Interviewer: The target is a DUF4873 domain-containing protein from Nocardia, possibly just one domain of it: MRRHGRPKPHHFDITVAADRHPDHDYTGPAVLDLPGAEYSVLATLTGHLDPIDGRYHWYGRLDPTETTTLPEPTRASAFLVLPGREPAAAHLTERDPWGNLRVTGIGTPPFALEA

The starting binder is a nanobody of 124 residues: QVKLEESGGGLVQAGGSLRLSCAASERNPDTSYEAWFRQAPGAEREFVAVIIQDSGRTYYADSVKGRFTISRDNAKVTVYLQMNNLKREDTAVYFCAVALASYDFRDPRDYDYWGQGTQVTVSS

A model of the two together, with the target as the first chain:
């Protein structure tokens, strides 16, 4: 029996005030936009400024929010949209055994960057 | 080698309309984004609008939402920017651009081909 959605055994808690310094820059609802389809997901995202290319690289995981099965990764244009924010071009890389998608992007991330 | 040619710029009174055209010399099958950018004197080139090749989805800068519309005529290999309710702050040189990679459609560095630009001047 796995601990459901408890991949954070160190008790990282997004609701605690200190959670603004967690391992992730965003955890919350998002929409995955594909040609002809939209998926409501729970996104767990982070990123870094790559010193080699000078570009922000972001990445993370997209979990289904309902009984909906997420699609296998495709090369089609994908966009990740957070509430009230501009869409970000996303690349889907793999689907894990639990049906979650791995996502990456380069450039302006879908979440707000800290100054 | 894709060449882009903008047309339709000019002088227009505030509240007026213009339609810009961007004709491409050929269709590039690897095209991901077709976009308009603009640059006012002393400013950086800023994103205006994009159309996504494989979905036809469009996105706009907040400053132009509801006033500008990007569209594409695949038969003519031409992208348009319909600009309505023009304001003095819309005065700029407008550039069309094409990206082959699907990185950040708002970032000019991700665009591979650019037109020469067409001047739009909005007077009161």

With both chains numbered sequentially rather than by an antibody scheme, how does the nanobody sit?

Designer: Every structure and outcome here is computed, and none has been checked by experiment. The binder mainly uses CDR2 and CDR3 to cover a patch of strands and loops. Its Ile52, Tyr59 and Phe105 gather around the target's strand residue Phe79, while its Asp54 and Arg57 reach the target's Ser77 and Asp33. CDR3 extends past the target's His91 and Ile106 to Thr108 and Arg55. From the framework, binder Lys65 pairs with target Glu86.

Interviewer: What does Asp110→Tyr do in the binder's CDR3?

Designer: The variant is predicted to bind more weakly. Asp110 forms a salt bridge with the target's Arg55, and with tyrosine there the complex cannot be placed reliably. Losing the negative charge opposite that arginine is a plausible cause.

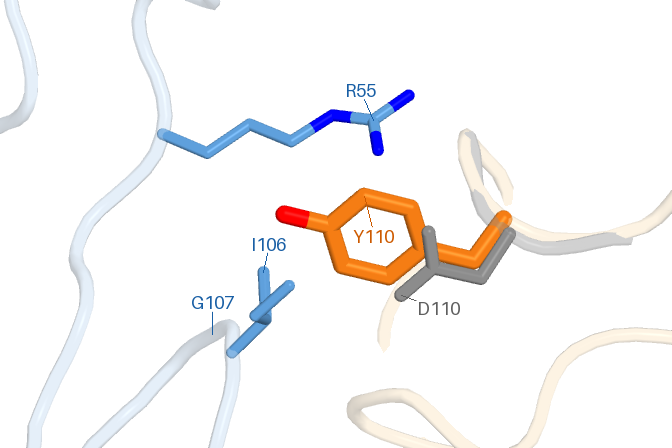
Asp110→Tyr beside target Arg55, Ile106 and Gly107, with the old side chain gray, the new one orange and target residues blue. Throughout, dashed lines are the polar contacts of just the one model drawn; the text goes by what most predictions agree on, which may be fewer bonds.

Interviewer: And Ser102→Val, in the same loop?

Designer: It comes out far behind in the prediction. Ser102 hydrogen-bonds to the target's His91 through both backbone and side chain. Valine has no hydroxyl and adds a branch next to the backbone, either of which could disturb that fit, though the variant's pose is too uncertain to tell.

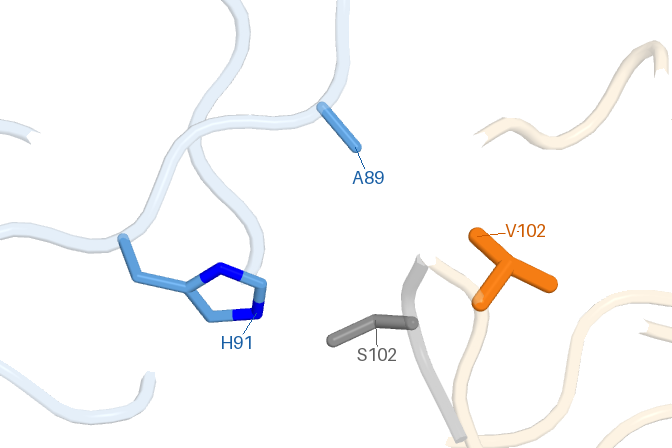
Ser102→Val near target Ala89 and His91, with the variant overlaid on the earlier design's pose.

Interviewer: How does Asp107→Arg fare, also in CDR3?

Designer: That is predicted to be severely damaging. Asp107 is another salt-bridge partner of the target's Arg55, so the substitution presumably turns attraction into repulsion, with the binder's Arg109 already close by. No dependable pose emerges.

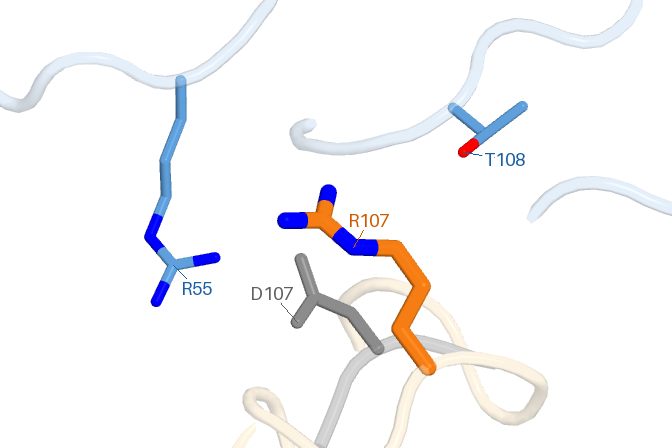
Asp107→Arg with target Arg55 and Thr108.

Interviewer: What about combining Pro29→Asp in CDR1, Gln53→Arg and Arg57→Lys in CDR2, and Tyr103→Asp in CDR3?

Designer: Together they come out behind in the prediction, with an uncertain pose. In the incumbent, still the starting design, Pro29 and Gln53 make no lasting contact. Arg57 forms a salt bridge with the target's Asp33, and Tyr103 rests against the target's His91 and Ile106. Lysine keeps the charge but has fewer hydrogen-bond donors, and aspartate puts a charge beside a nonpolar isoleucine. No single substitution can be blamed.

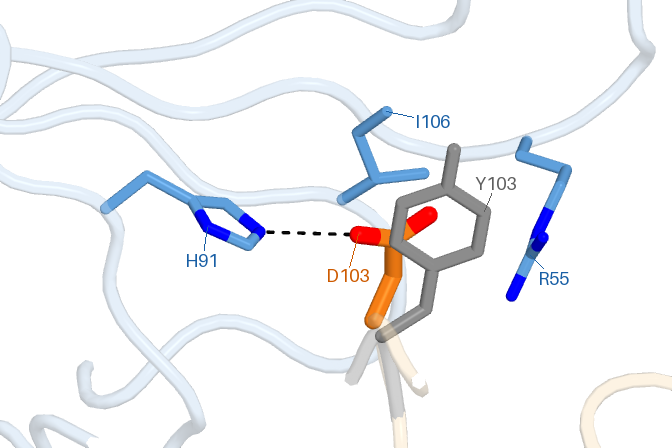
Tyr103→Asp near target Arg55, His91 and Ile106.

Interviewer: What happens with Asp110→His?

Designer: Weaker binding is predicted. The histidine lies against the target's Arg55 and Ile106, and binder Asp104 gains a backbone hydrogen bond to that isoleucine. However, the salt bridges from binder positions 110 and 107 to Arg55 disappear. Even with the binder's Arg109 no longer near that like charge, the new contacts apparently cannot replace the charge pairing.

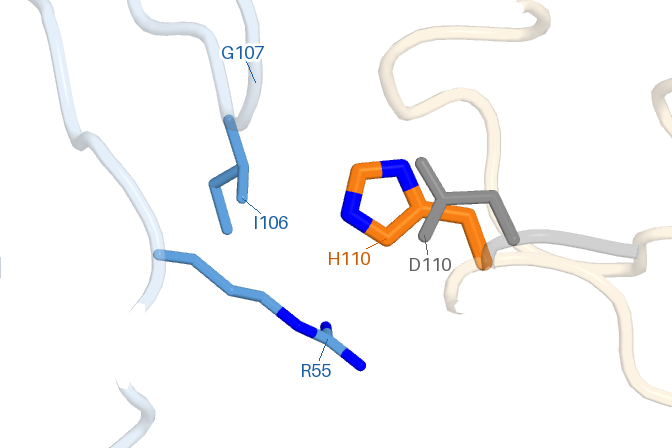
Asp110→His beside target Arg55, Ile106 and Gly107.

Interviewer: And Ile52→Leu, in CDR2?

Designer: It is predicted to be damaging. Both side chains press against the target's Phe79, so the contacts offer no explanation. Isoleucine's branching may simply fit better here.

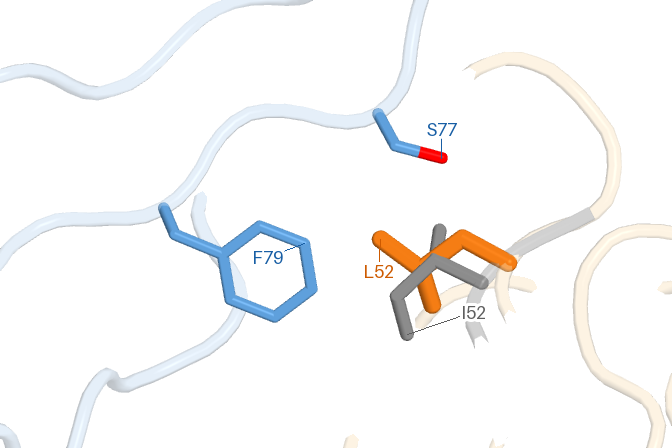
Ile52→Leu with target Ser77 and Phe79.

Interviewer: Staying in CDR2, what about Asp54→Glu?

Designer: This variant is predicted to bind more weakly. Asp54 nestles against the target's Ser77, in a loop, hydrogen-bonding to its backbone and side chain. Glutamate keeps the charge but gives no reliable pose, which suggests that side-chain length matters.

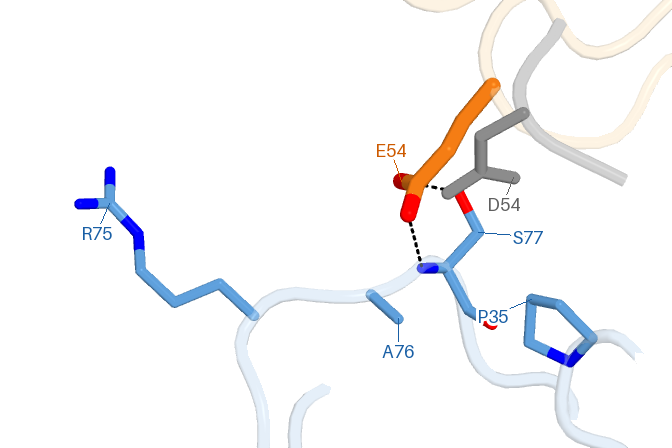
Asp54→Glu among target Pro35, Arg75, Ala76 and Ser77.

Interviewer: How about Ser32→Val in CDR1?

Designer: It is predicted to be tolerated, with essentially no change, and the incumbent stays. Neither residue holds a consistent contact with the target. Elsewhere, binder Arg106 comes to rest against target Glu86, while binder Asp104 loses its contact with target Gly107 and binder Asp107 its salt bridge with target Arg55. That bridge can evidently lapse at little net cost.

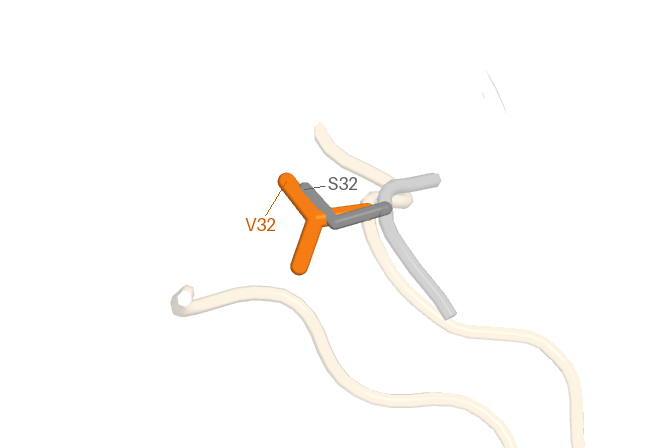
Ser32→Val, with no target residue close enough to draw.

Interviewer: What does Asp54→Tyr do?

Designer: It comes out behind in the prediction, without a trustworthy pose. A large aromatic ring replaces the compact carboxylate that bonds to the target's Ser77. As with glutamate, I infer that a longer side chain suits this spot less well.

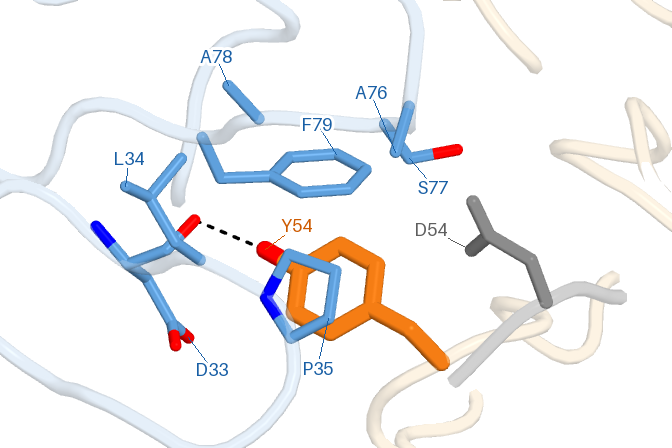
Asp54→Tyr near target residues including Pro35, Ala76, Ser77 and Phe79.

Interviewer: And Ile52→Leu, Asp54→Glu, Tyr103→Phe and Arg109→Leu together?

Designer: Much weaker binding is predicted, and the pose is unresolved. The first two substitutions, facing the target's Phe79 and Ser77, are each unfavorable alone. Phenylalanine drops the hydroxyl from the ring beside the target's His91 and Ile106, and Leu109 removes a positive charge near the target's Arg55. Any benefit from easing that repulsion is hidden in the combination.

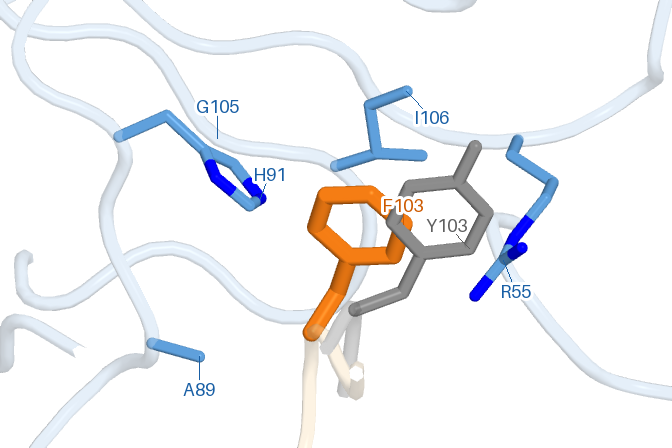
Tyr103→Phe near target residues including Arg55, His91 and Ile106.

Interviewer: What about Asp104→Tyr in CDR3?

Designer: That is predicted to be highly damaging. Asp104 lies against the target's Gly107 and hydrogen-bonds to the backbone and side chain of the neighboring Thr108. A short carboxylate is well suited to accepting bonds from such a loop, and tyrosine probably cannot reproduce the geometry. The variant has no convincing placement.

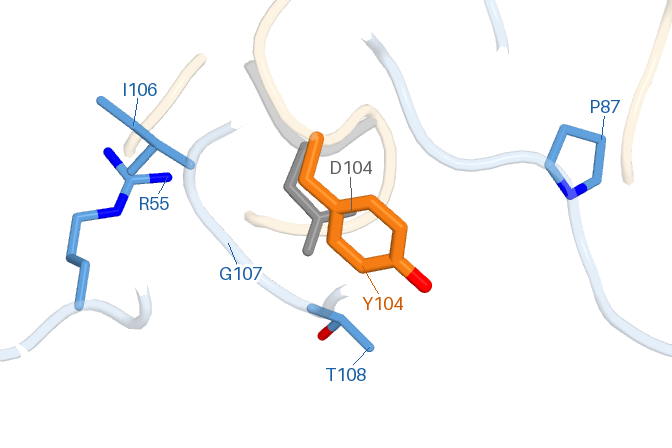
Asp104→Tyr near target residues including Ile106, Gly107 and Thr108.

Interviewer: How do Ile52→Pro, Asp54→Thr, Arg57→Glu and Tyr103→Arg fare as a set?

Designer: They fall far behind in the prediction, with no settled pose. Proline constrains the backbone beside the target's Phe79, and threonine removes the carboxylate facing its Ser77. Glu57 would put a negative charge opposite the target's Asp33, and Arg103 a positive one near its Arg55. Any of these could contribute.

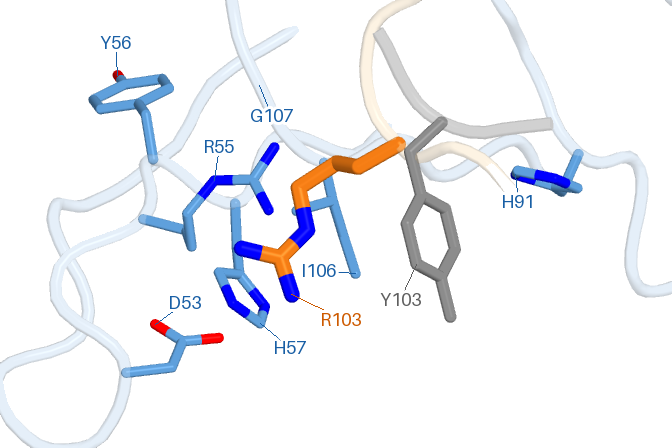
Tyr103→Arg near target residues including Arg55, His91 and Ile106, with the variant overlaid on the earlier design's pose.

Interviewer: And Asp54→Glu with Ser102→Glu, Asp104→Val and Asp107→Gly?

Designer: The variant is predicted to bind far more weakly, and its position is unclear. It changes the binder's polar partners for the target's Ser77, His91, Thr108 and Arg55 all at once. Valine and glycine offer no side-chain hydrogen bonds, and glutamate is longer than either residue it replaces, but their shares of the loss cannot be separated.

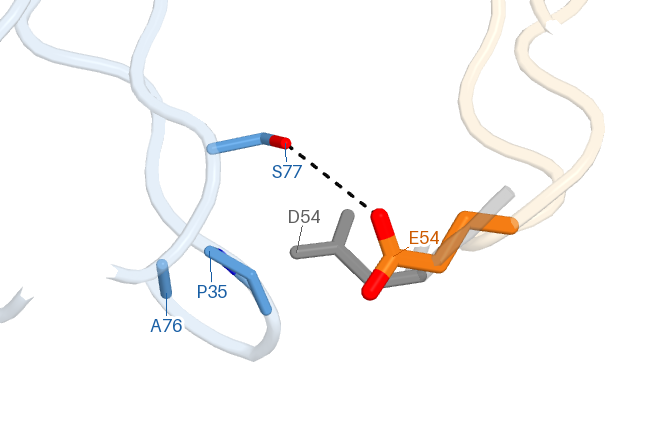
Asp54→Glu with target Pro35, Ala76 and Ser77.

Interviewer: What does Ala101→Ser do in CDR3?

Designer: It is predicted to bind more tightly and becomes the incumbent. Neither alanine nor serine stays in touch with the target, and the only other change is that binder Asp104 loses contact with target Gly107, so the contacts don't account for the gain. The hydroxyl might influence the loop's shape, but that is conjecture.

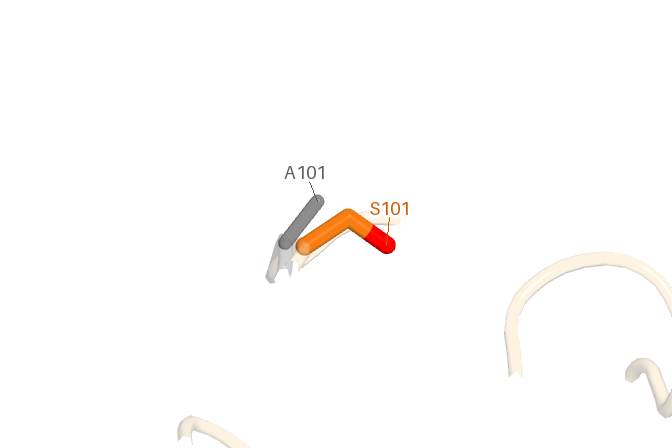
Ala101→Ser, with no target residue close enough to draw.

Interviewer: On that background, what about Tyr33→Trp in the binder's CDR1?

Designer: It comes out ahead in the prediction and is carried forward with Ser101. Tyrosine only grazes the target's Phe79 and Ala89, whereas tryptophan sits firmly against both. The larger ring system probably fills spare room over this nonpolar patch. Binder Asp104 also regains its contact with target Gly107.

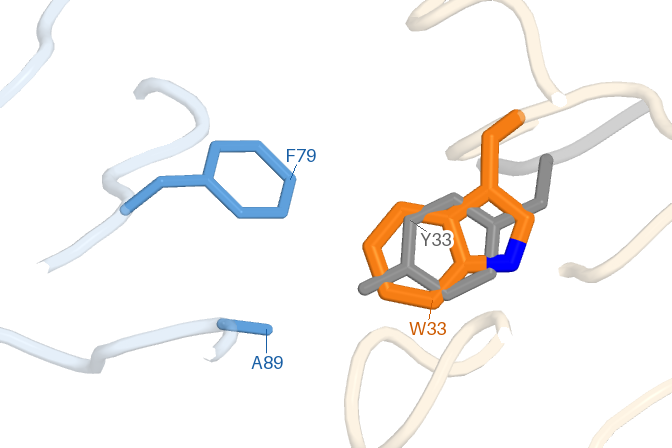
Tyr33→Trp with target Phe79 and Ala89.

Interviewer: How does Asp54→Glu fare in this incumbent?

Designer: It is again predicted to be damaging. This time there is a pose to read: glutamate keeps the hydrogen bonds to the target's Ser77 but leans against its Pro35 and Ala76 instead of the serine. Binder Arg57 gains a salt bridge with target Asp33 while losing hydrogen bonds to the target backbone at Leu34 and Ala37. The extra length may unsettle the surrounding CDR2 contacts.

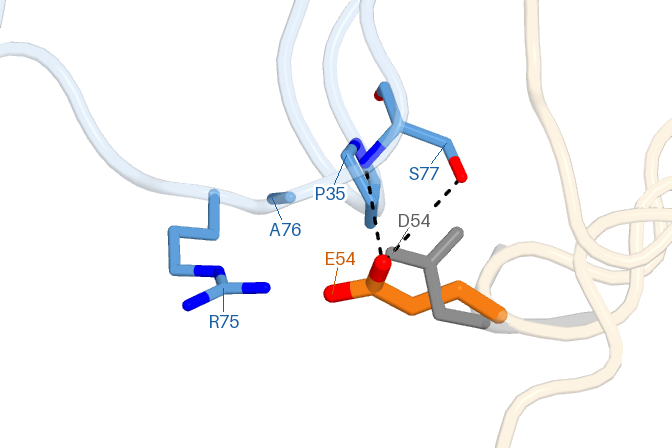
Asp54→Glu among target Pro35, Arg75, Ala76 and Ser77.

Interviewer: What about Ser32→Val, Gln53→Arg, Tyr103→Asn and Phe105→Tyr together?

Designer: The combination is predicted to be advantageous, and all four join the incumbent. Ser32 only brushes the target's Ser77, and neither Val32 nor either residue at 53 keeps a regular contact. Asn103 stays against the target's Ile106 but gives up the tyrosine's contact with His91. Phe105 lies against the target's Phe79 and Pro87; Tyr105 keeps the Phe79 contact and hydrogen-bonds to the Pro87 backbone. Binder Arg57 also gains the salt bridge with target Asp33. The new hydroxyl is an appealing explanation, but no variant isolates it.

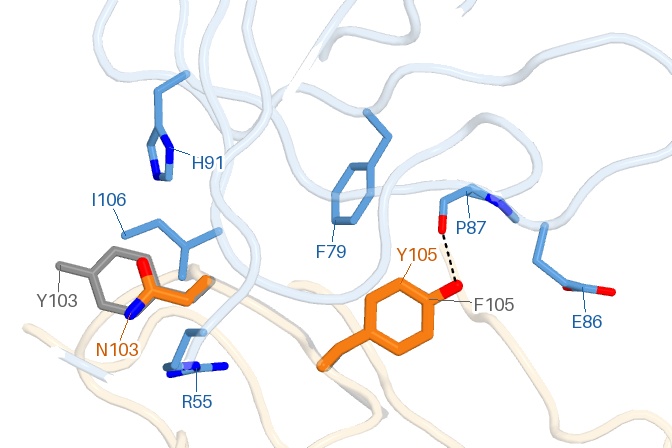
Tyr103→Asn and Phe105→Tyr near target residues including Phe79, Pro87, His91 and Ile106.

Interviewer: And Tyr59→Lys in CDR2?

Designer: Much weaker binding is predicted. Tyr59 spreads its ring against the target's Phe79 and Pro87, both good partners for an aromatic face. Lysine is flexible, charged and has no such face, which may be why the complex has no dependable arrangement.

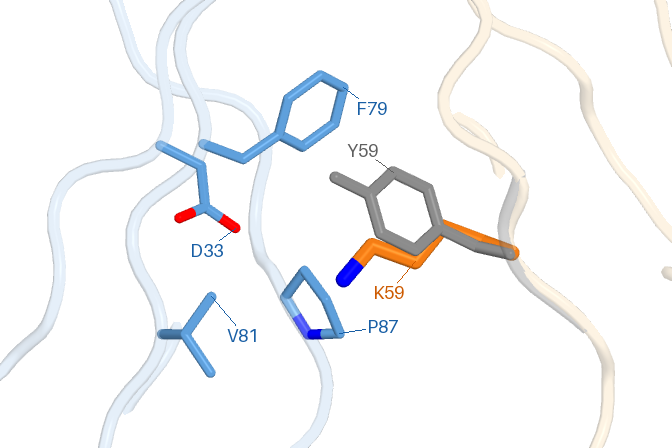
Tyr59→Lys near target Asp33, Phe79, Val81 and Pro87, with the variant overlaid on the earlier design's pose.

Interviewer: What happens with Tyr59→Leu, Ser102→Ala, Asp107→Leu and Asp110→Gly?

Designer: They come out far behind in the prediction, with the pose in doubt. The binder loses the ring against the target's Phe79 and Pro87, the hydroxyl facing its His91, and the acidic partners of its Arg55. That agrees with the single substitutions at these positions, though it cannot show whether leucine alone would serve at 59.

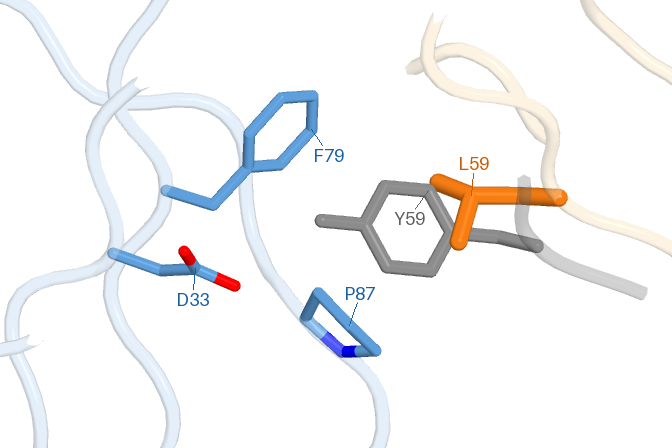
Tyr59→Leu with target Asp33, Phe79 and Pro87.

Interviewer: Which design is best overall?

Designer: The one carrying Ser32→Val, Tyr33→Trp, Gln53→Arg, Ala101→Ser, Tyr103→Asn and Phe105→Tyr. It is predicted to bind far more tightly than the start, with a confidently modelled interface.

Its sequence is: QVKLEESGGGLVQAGGSLRLSCAASERNPDTVWEAWFRQAPGAEREFVAVIIRDSGRTYYADSVKGRFTISRDNAKVTVYLQMNNLKREDTAVYFCAVALSSNDYRDPRDYDYWGQGTQVTVSS

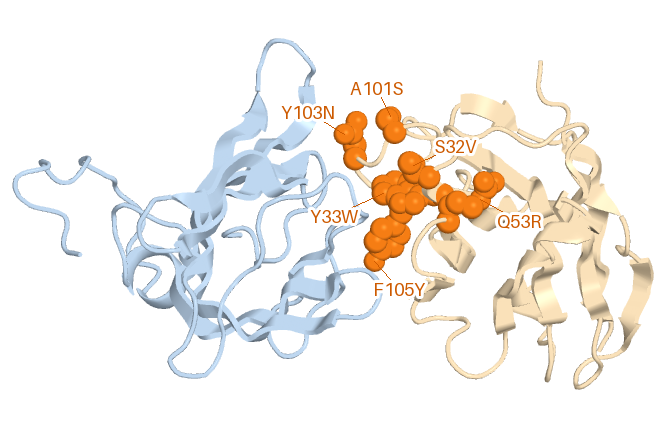
The whole final complex, with the target pale blue, the binder pale orange and side chains that differ from the start as orange spheres.

Interviewer: So what does this target want from a binder?

Designer: The predictions favor a nonpolar, largely aromatic cluster around the target's Phe79, made of binder Trp33, Ile52, Tyr59 and Tyr105. Tryptophan does better than tyrosine at 33, and isoleucine better than leucine at 52. Around that cluster they favor short polar side chains: Asp54 for the target's Ser77, Ser102 for its His91 and Asp104 for its Thr108. They also favor complementary charge, with Asp107 and Asp110 facing the target's Arg55. The best design keeps Arg57 against the target's Asp33, Glu38 and nearby backbone, though that position is never changed alone.

Binder position 103 need not be aromatic, at least alongside the substitutions that accompany asparagine, and Ser101 is favored without touching the target. What the predictions disfavor is making those short polar residues longer or nonpolar, removing or reversing the negative charge opposite the target's Arg55, and trading the ring at binder position 59 for lysine.